An arginine in a surface loop, with a second arginine right beside it, gives this site on a DUF72 domain-containing protein its positively charged character. The binder is a helical miniprotein of 83 residues. All structures and binding effects here are model predictions, and experiments might show something different.

Target sequence: MLHVGTCGFPVARKKYSQEFKVVEIQKTFYTPIKEETAKRWRDDMPRDFEFTMKAPQTITHPTSSPTYRRYKGKNGDFGFFKNNEDVMSSWEQARKIGKILRAKIIIFQSPASFKEDKNNIKNIYNFFNSIERDFIFGWEPRGKWGEASIKKICSDLNLIHIVDPFKNKKLWGDFGYYRLHGIGGYKYIYSHSDLEFLIKIVKNGDYVMFNNTNMWEDAKKFKLLLSEKQLHNVHYQ

Starting binder: MDLDEFSTEELEEFLNLFIMFRILYNGGSKESLEEEYGVEVSEEIYEAFEKLFDELSEDELEEKHNEVYPIAVKILKILKERE

Computed backbone of the complex, before any changes:
């Protein structure tokens, strides 16, 4: 089964759950959320509805990142998977929220400034080896990382290599987790040919998560196209 | 209201404002808009929205988001037709 959804809710949660069975929560990246908020999100959705969750910027991004303007948590020495109490406390707080949501996949997006160097590699290994494997973990590296390093880190730590498939190839993982940020920007509307290309890439069990302005309609178009292709394939077998 | 009666420039401004609302609603900031999404707004407008977000409850913000984001999508489609 292919999982199709969006990054954040583009419409009311009830309307969304009638069309899709998965969403990626974005708010958890920017600032800590209350447990009661997470509980309300969980309670408002059907029992079989799936959450995925973006890991906090306090784990991946240093405080110099412009994403911190609206951060309302505790001060600390954050980012780059640093081996310290501030990063680990951030994870424990996020882990609690993920448990309330019954999230399956946690997405760790590192910034372009998280470069392929000895210290950063040491820290990503230390981080993932220190935490309980309560979730499936995915890593979306930004910036310049060698393919061999990505493959080794992901295979050693059992991390899904998360990509925008229009920018990068998936290099490792039992399934794909594809985040679609818009070709050339957030305002991009995916064409029929774009969606046909995406169909050629995706496999059973993959996640396709739209993160563009037109995400509600583009995700629905993709679902329809998949349905048409599945019906067509049945007739040939 | 008939969105087709607005100029392209007015619609582009409205689109950016409504996208800003969604990004702030999801926890982002002015810098997130500019660096991650390529959407520019003045600091004055951004600060007015930040004040609004401080005044409204989470339920009120959700209601407003669900009202305005579909309009942003409609504007985007009109702008693409005009290209």
């Amino acid at each position: 089964m292919l999982h199709v959804g969006t990054c954040g809710f583009p419409v009311a949660r009830k309307k969304y759950s009638q069309e899709f069975k998965v969403v990626e929560i974005q708010k958890t990246f920017y600032t800590p959320i209350k447990e009661e908020t997470a509980k309300r999100w969980r309670d408002d959705m059907p029992r079989d509805f799936e959450f995925t969750m973006k890991a906090p910027q306090t784990i991946t991004h240093p405080t110099s990142s412009p994403t911190y303007r609206r951060y309302k948590g505790k001060n600390g020495d954050f980012g780059f998977f640093k081996n310290n109490e501030d990063v680990m406390s951030s994870w424990e707080q996020a882990r609690k929220i993920g448990k309330i949501l019954r999230a399956k996949i946690i997405i760790f997006q590192s910034p372009a400034s998280f470069k392929e160097d000895k210290n950063n590699i040491k820290n990503i290994y230390n981080f993932f080896n220190s935490i309980e494997r309560d979730f499936i973990f995915g890593w979306e590296p930004r910036g310049k990382w060698g393919e061999a390093s990505i493959k080794k880190i992901c295979s050693d730590l059992n991390l899904i290599h998360i990509v925008d498939p229009f920018k990068n190839k998936k290099l490792w993982g039992d399934f794909g987790y594809y985040r679609l940020h818009g070709i050339g920007g957030y305002k991009y509307i995916y064409s029929h040919s774009d969606l046909e290309f995406l169909i050629k890439i995706v496999k059973n069990g993959d996640y396709v998560m739209f993160n563009n302005t037109n995400m509600w309609e583009d995700a629905k178009k993709f679902k329809l196209l998949l349905s048409e292709k599945q019906l067509h394939n049945v007739h040939y077998q | 209201m008939d969105l087709d009666e607005f100029s392209t420039e007015e619609l582009e401004e409205f689109l950016n404002l409504f996208i800003m609302f969604r990004i702030l609603y999801n926890g982002g900031s002015k810098e997130s808009l500019e660096e991650e999404y390529g959407v520019e707004v003045s600091e004055e407008i951004y600060e007015a929205f930040e004040k609004l977000f401080d005044e409204l409850s989470e339920d009120e913000l959700e209601e407003k988001h669900n009202e305005v984001y579909p309009i942003a999508v409609k504007i985007l489609k009109i702008l693409k037709e005009r290209e």

Each round makes substitutions in the parent, the best binder so far, and is compared with it.

What happens with E50T and D54E in helix 3, plus E58W in helix 4?

Prediction: Binding is expected to be much weaker. Binder Glu58 forms a salt bridge with target Arg40, whereas tryptophan lies against target Lys27. Losing that charge pair may contribute, though the other two substitutions, both at the interface's fringe, cannot be excluded.

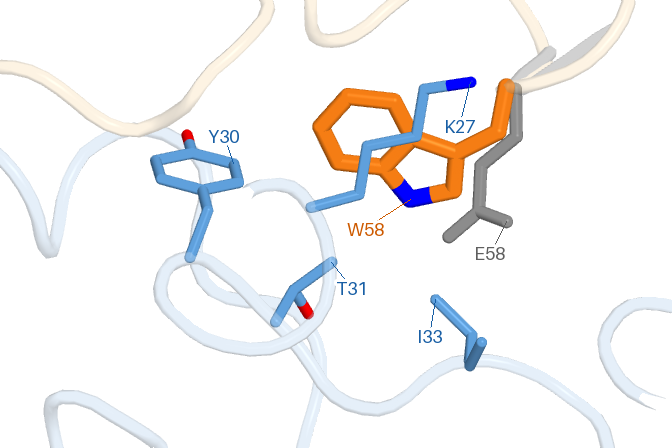
E58W near target Lys27 and Tyr30, with the old side chain gray, the new one orange and target residues blue. Dashes in these pictures mark polar contacts in a single prediction; the discussion ignores those that don't recur across predictions.

How does S29N fare, in the loop after helix 1?

Prediction: It underperforms in silico. The residue's hydrogen bond moves from the backbone of target Pro66 to that of Thr67, while binder Leu24 and Gly28 lose their backbone hydrogen bonds to target Arg70. In this parent, the larger side chain seems to displace the loop.

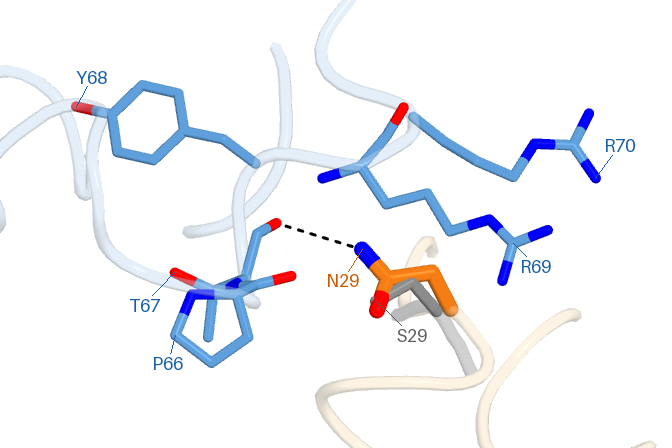
S29N beside target Pro66 through Arg70.

What about K30Y in helix 2, D54Q in helix 3 and V73Q in helix 4?

Prediction: Predicted affinity decreases. Binder Gln73 gains a hydrogen bond to the backbone of target Trp216, but Tyr30 and Gln54 offer little contact. The binder also loses Gly28's bond to target Arg70 and Glu58's to target Arg40, which may outweigh the gain.

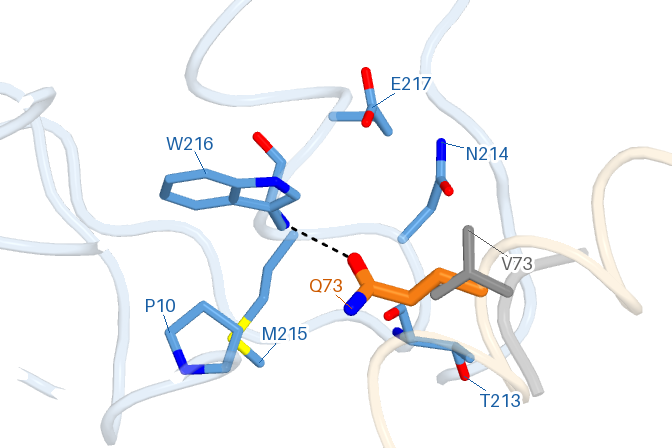
V73Q near target Thr213 through Glu217.

What follows from G28D in the loop, E31I in helix 2 and V73Q?

Prediction: The design comes out far behind, and the model cannot place it reliably. In the parent, Gly28 hydrogen-bonds to target Arg70 and Glu31 pairs with target Arg69. Disturbing either could matter, but there are no trustworthy new contacts to inspect.

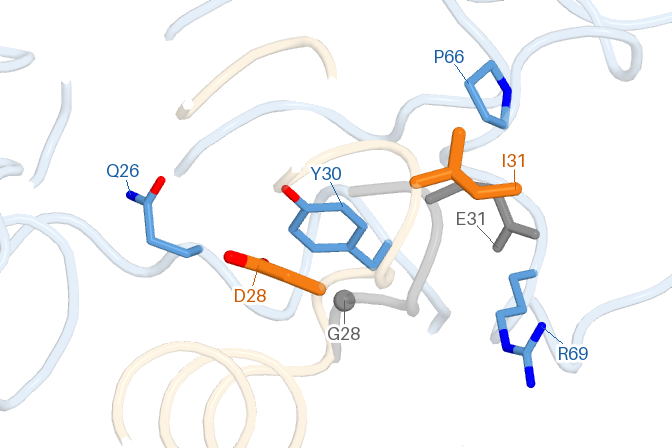
G28D and E31I with target Gln26, Tyr30, Pro66 and Arg69.

How does G28A do alone?

Prediction: It is predicted to diminish binding sharply. Alanine touches target Tyr30, but glycine's backbone bond to target Arg70 disappears, and binder Leu24 and Ser29 no longer rest against that arginine. With these neighbors, the added methyl group appears to shift the loop.

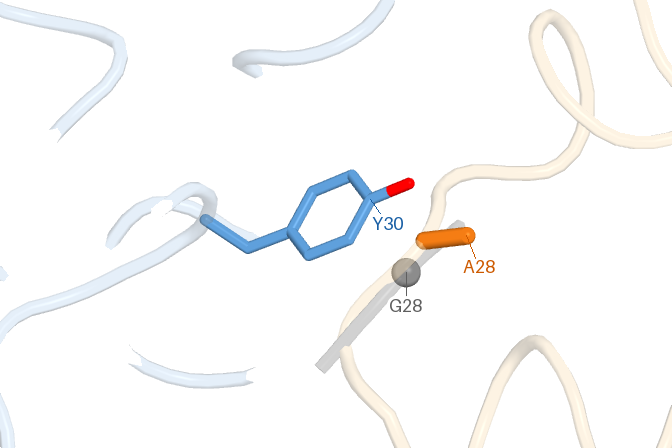
G28A next to target Tyr30.

What do I19L and R22F in helix 1 do, together with S32Y in helix 2?

Prediction: They come out behind. Binder Arg22 donates hydrogen bonds to the backbone of target Cys7 and Phe9, which phenylalanine cannot do. Leu19 also loses isoleucine's snug fit against target Tyr186 and Lys187, while Tyr32 stays peripheral. Either helix 1 loss could be responsible.

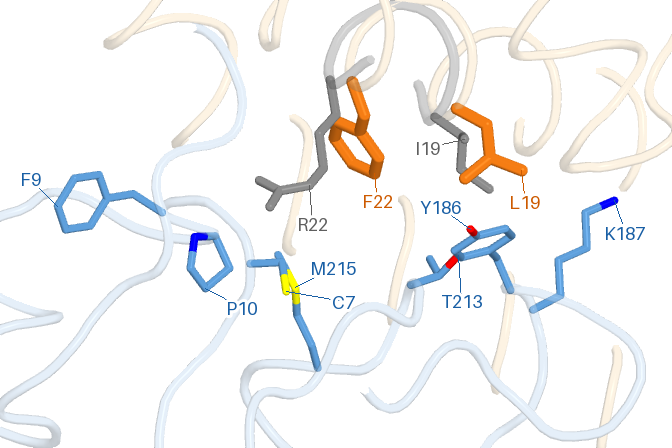
R22F and I19L with target Cys7, Phe9, Tyr186 and Lys187.

What is the effect of K30A in helix 2?

Prediction: A weaker binder is expected. Lysine and alanine both only graze target Arg69, so local contacts explain little. The cost may be indirect, as binder Leu24 and Gly28 lose their backbone bonds to target Arg70.

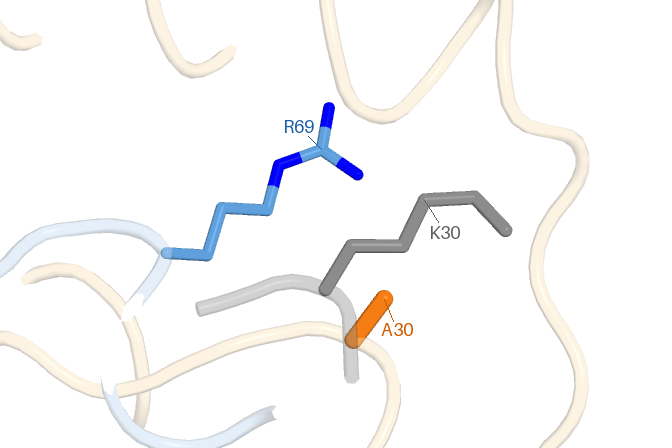
K30A near target Arg69.

How does S32V fare, also in helix 2?

Prediction: It is predicted to boost binding and joins the parent. Serine hardly reaches target Tyr30, whereas valine settles against the ring. A compact nonpolar group seems to suit this spot, even though binder Ile19 and Arg22 lose contact with target Tyr186.

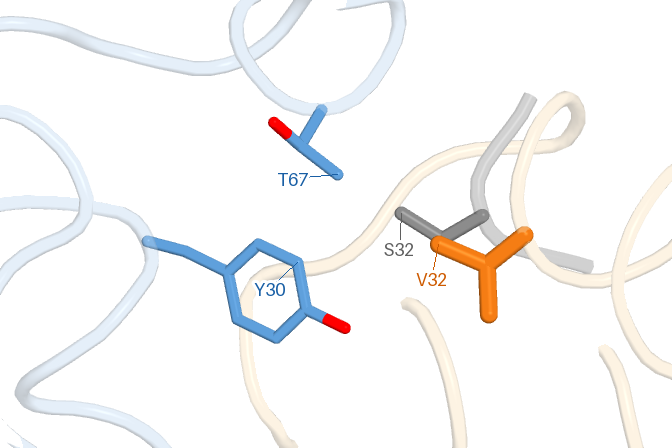
S32V beside target Tyr30 and Thr67.

What about L15E in helix 1, with K30Q and E35V in helix 2?

Prediction: The combination underperforms badly in silico. Binder Gln30 replaces a like-charge encounter with target Arg69 by a hydrogen bond. However, Glu15 loses leucine's packing against target Lys187, and Val35 loses glutamate's contact with target Pro66. These losses may dominate.

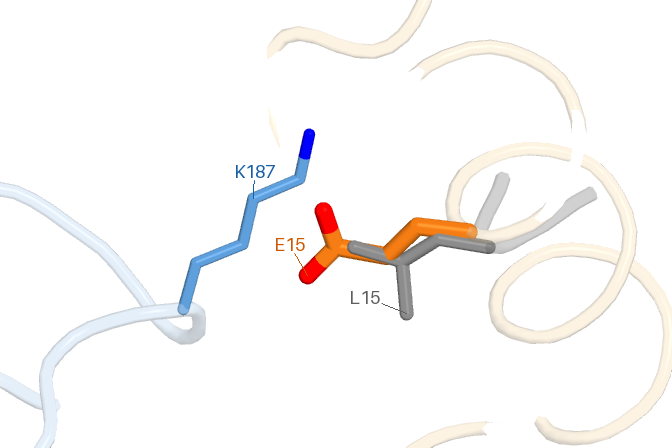
L15E near target Lys187.

What happens with E31Q in helix 2?

Prediction: Predicted affinity decreases steeply, and no dependable binding position emerges. Binder Glu31 lies against target Pro66 and forms a salt bridge with Arg69. Glutamine has nearly the same shape but is neutral, suggesting that the charge is what matters.

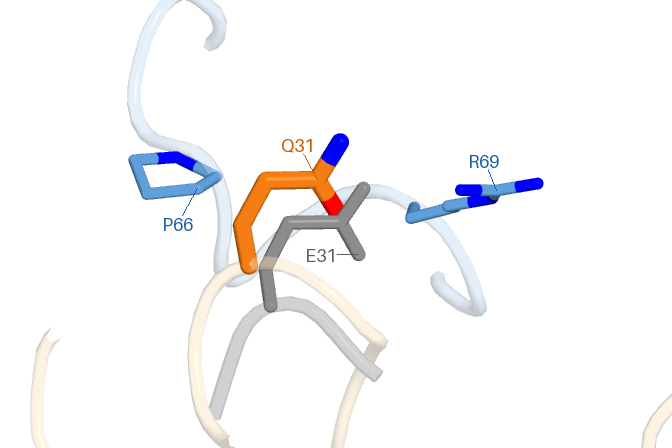
E31Q with target Pro66 and Arg69.

How does S29N do alongside Y37R in helix 2 and K77H in helix 4?

Prediction: The trio outperforms the parent in silico and is carried forward. Binder Asn29 now hydrogen-bonds to the backbones of both target Pro66 and Thr67. Where lysine made little contact, binder His77 rests against target Ile189 and hydrogen-bonds to Asn214 and Glu217. Binder Arg37 keeps tyrosine's contact with target Tyr186. The added bonds plausibly help, but no single substitution can be credited.

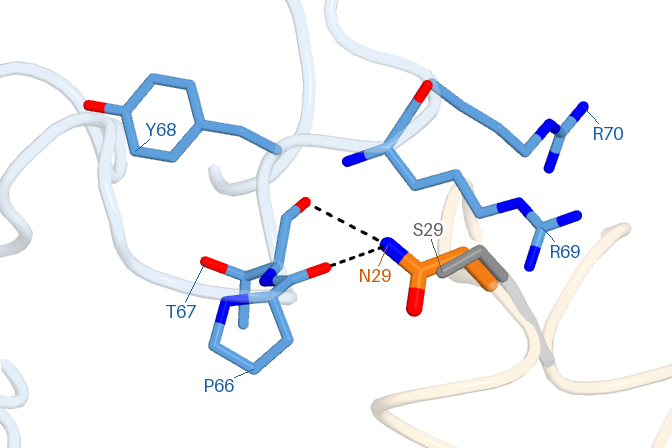
S29N among target Pro66, Thr67, Arg69 and Arg70.

What does E50L do in helix 3?

Prediction: It comes out behind. Both side chains lie against target Arg70, so the contacts do not explain the drop. An acid may simply suit these positive surroundings better.

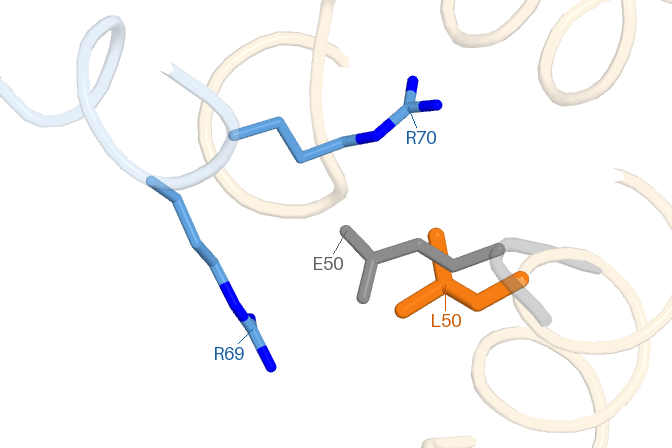
E50L near target Arg69 and Arg70.

What follows from G28A and E50L combined with N66F in helix 4?

Prediction: A much weaker binder is expected. Binder Phe66 extends asparagine's contact with target Val11 and Ala12 to Phe9 and Pro10, but binder Arg22 loses its bond to the Phe9 backbone. Binder Ala28 trades the bond to target Arg70 for contact with Tyr30, and Leu50 has already proved unfavorable alone.

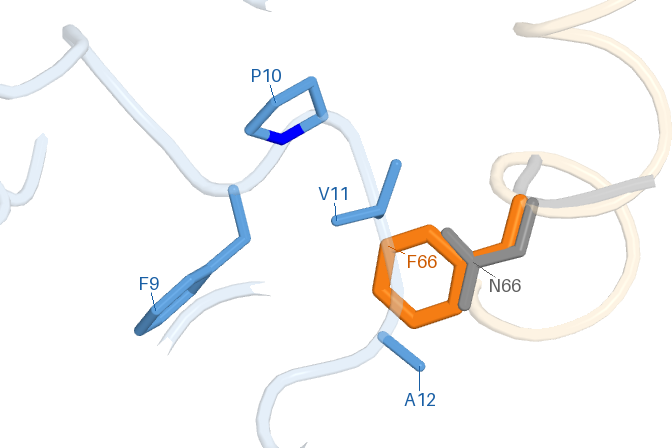
N66F against target Phe9 through Ala12.

And N66F with K64I in helix 4 and Y25N in helix 1?

Prediction: These also come out far behind. Binder Asn25 gains a backbone hydrogen bond to target Lys27, and position 64 stays off the interface. Again Phe66 reaches target Phe9 while binder Arg22 loses its bond there, hinting that the ring crowds this loop, although N66F is never tried alone.

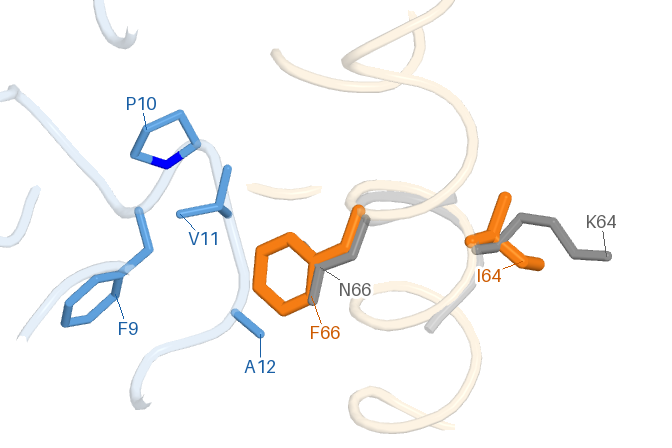
N66F and K64I with target Phe9 through Ala12.

What is the effect of I78E in helix 4?

Prediction: Predicted affinity is essentially unchanged, and the parent stays. Neither side chain makes lasting contact with the target, which probably explains the tolerance.

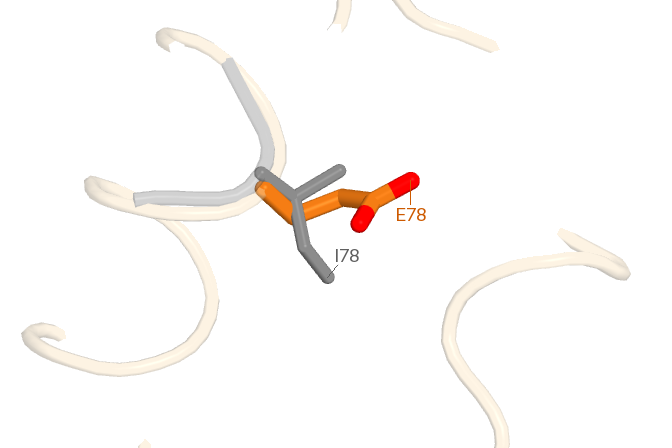
I78E, with no target residue near enough to draw.

How does H77N fare, just next door?

Prediction: It comes out level, so histidine is retained. Asparagine keeps the hydrogen bond to target Asn214 but gives up Ile189 and Glu217, suggesting that those contacts are dispensable.

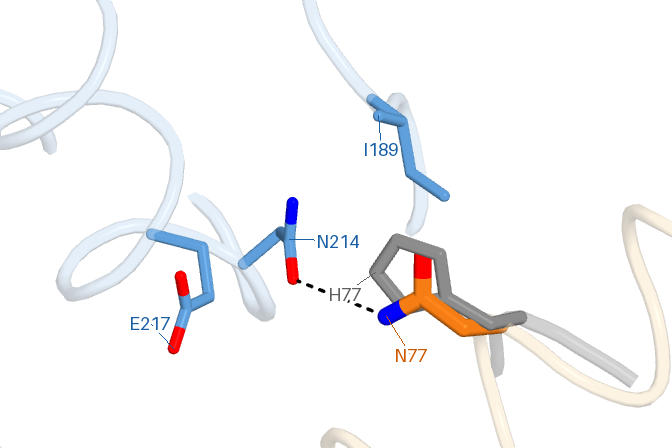
H77N with target Ile189, Asn214 and Glu217.

What about Y69L in helix 4?

Prediction: It is predicted to diminish binding greatly. Leucine still touches target Val11 and Trp216, but loses tyrosine's contact with Pro10 and its hydrogen bonds to the backbones of Thr213 and Trp216. Binder Arg22 also abandons target Cys7 and Phe9 for Asn212 and Thr213. The ring and hydroxyl appear to organize this region.

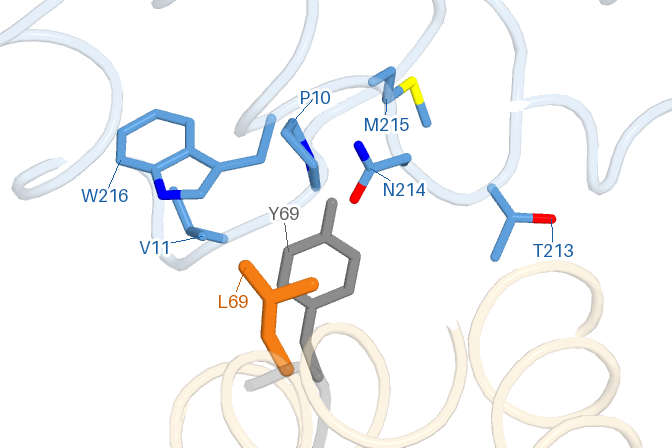
Y69L among target Pro10, Val11, Thr213 and Trp216.

What happens with N26E in helix 1, G28A in the loop and R37Y in helix 2?

Prediction: The design comes out ahead and becomes the parent. This time binder Ala28 touches target Tyr30 while keeping the backbone bond to Arg70. Binder Glu26 and Tyr37 preserve their predecessors' contacts with target Gln26 and Tyr186, and binder Asp54 gains a salt bridge to target Lys72. The new neighbors may let alanine fit, but individual contributions are unresolved.

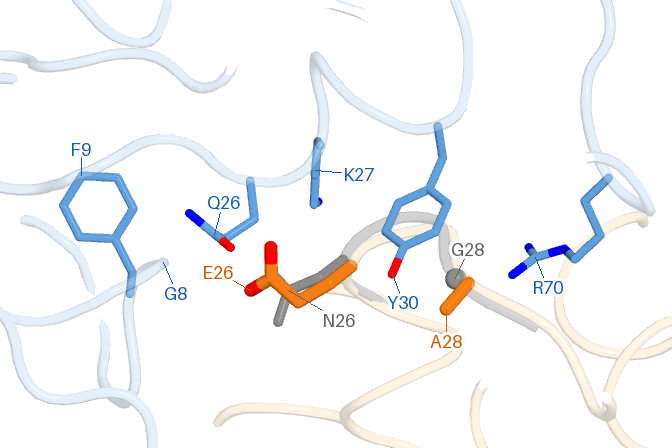
N26E and G28A near target Gln26, Tyr30 and Arg70.

This design is the best overall. It differs from the start by N26E, G28A, S29N, S32V and K77H, has a confidently modelled interface, and is predicted to bind much more strongly.

Final binder: MDLDEFSTEELEEFLNLFIMFRILYEGANKEVLEEEYGVEVSEEIYEAFEKLFDELSEDELEEKHNEVYPIAVKILHILKERE

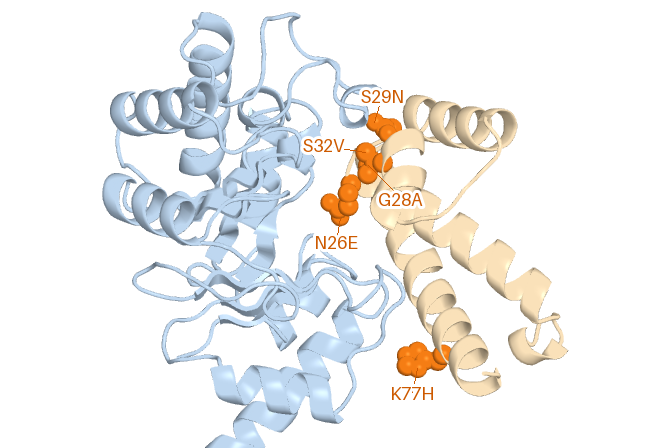
The final complex, with the target pale blue, the binder pale orange and side chains that differ from the start as orange spheres.

The predictions favor a binder that holds target Arg69 and Arg70 with acidic side chains and backbone hydrogen bonds: glutamate at binder positions 31 and 50, and Leu24 and residue 28 positioned to bond with Arg70. Alanine at 28 and asparagine at 29 help form the best design yet fall behind when tried alone, so this loop is best judged as a unit. Nearby, position 32 favors a small nonpolar side chain.

Elsewhere, the predictions favor binder Tyr69 between target Pro10 and Thr213, binder Arg22 bonded to the backbone of target Cys7 and Phe9, and nonpolar residues at binder positions 15 and 19 against target Lys187. Position 77 accepts histidine or asparagine. They argue against neutralizing Glu31, replacing Tyr69 with leucine and, less certainly, putting a bulky ring at 66. Above all, they disfavor extra contact gained at the expense of the hydrogen bonds to target Arg70 or Phe9.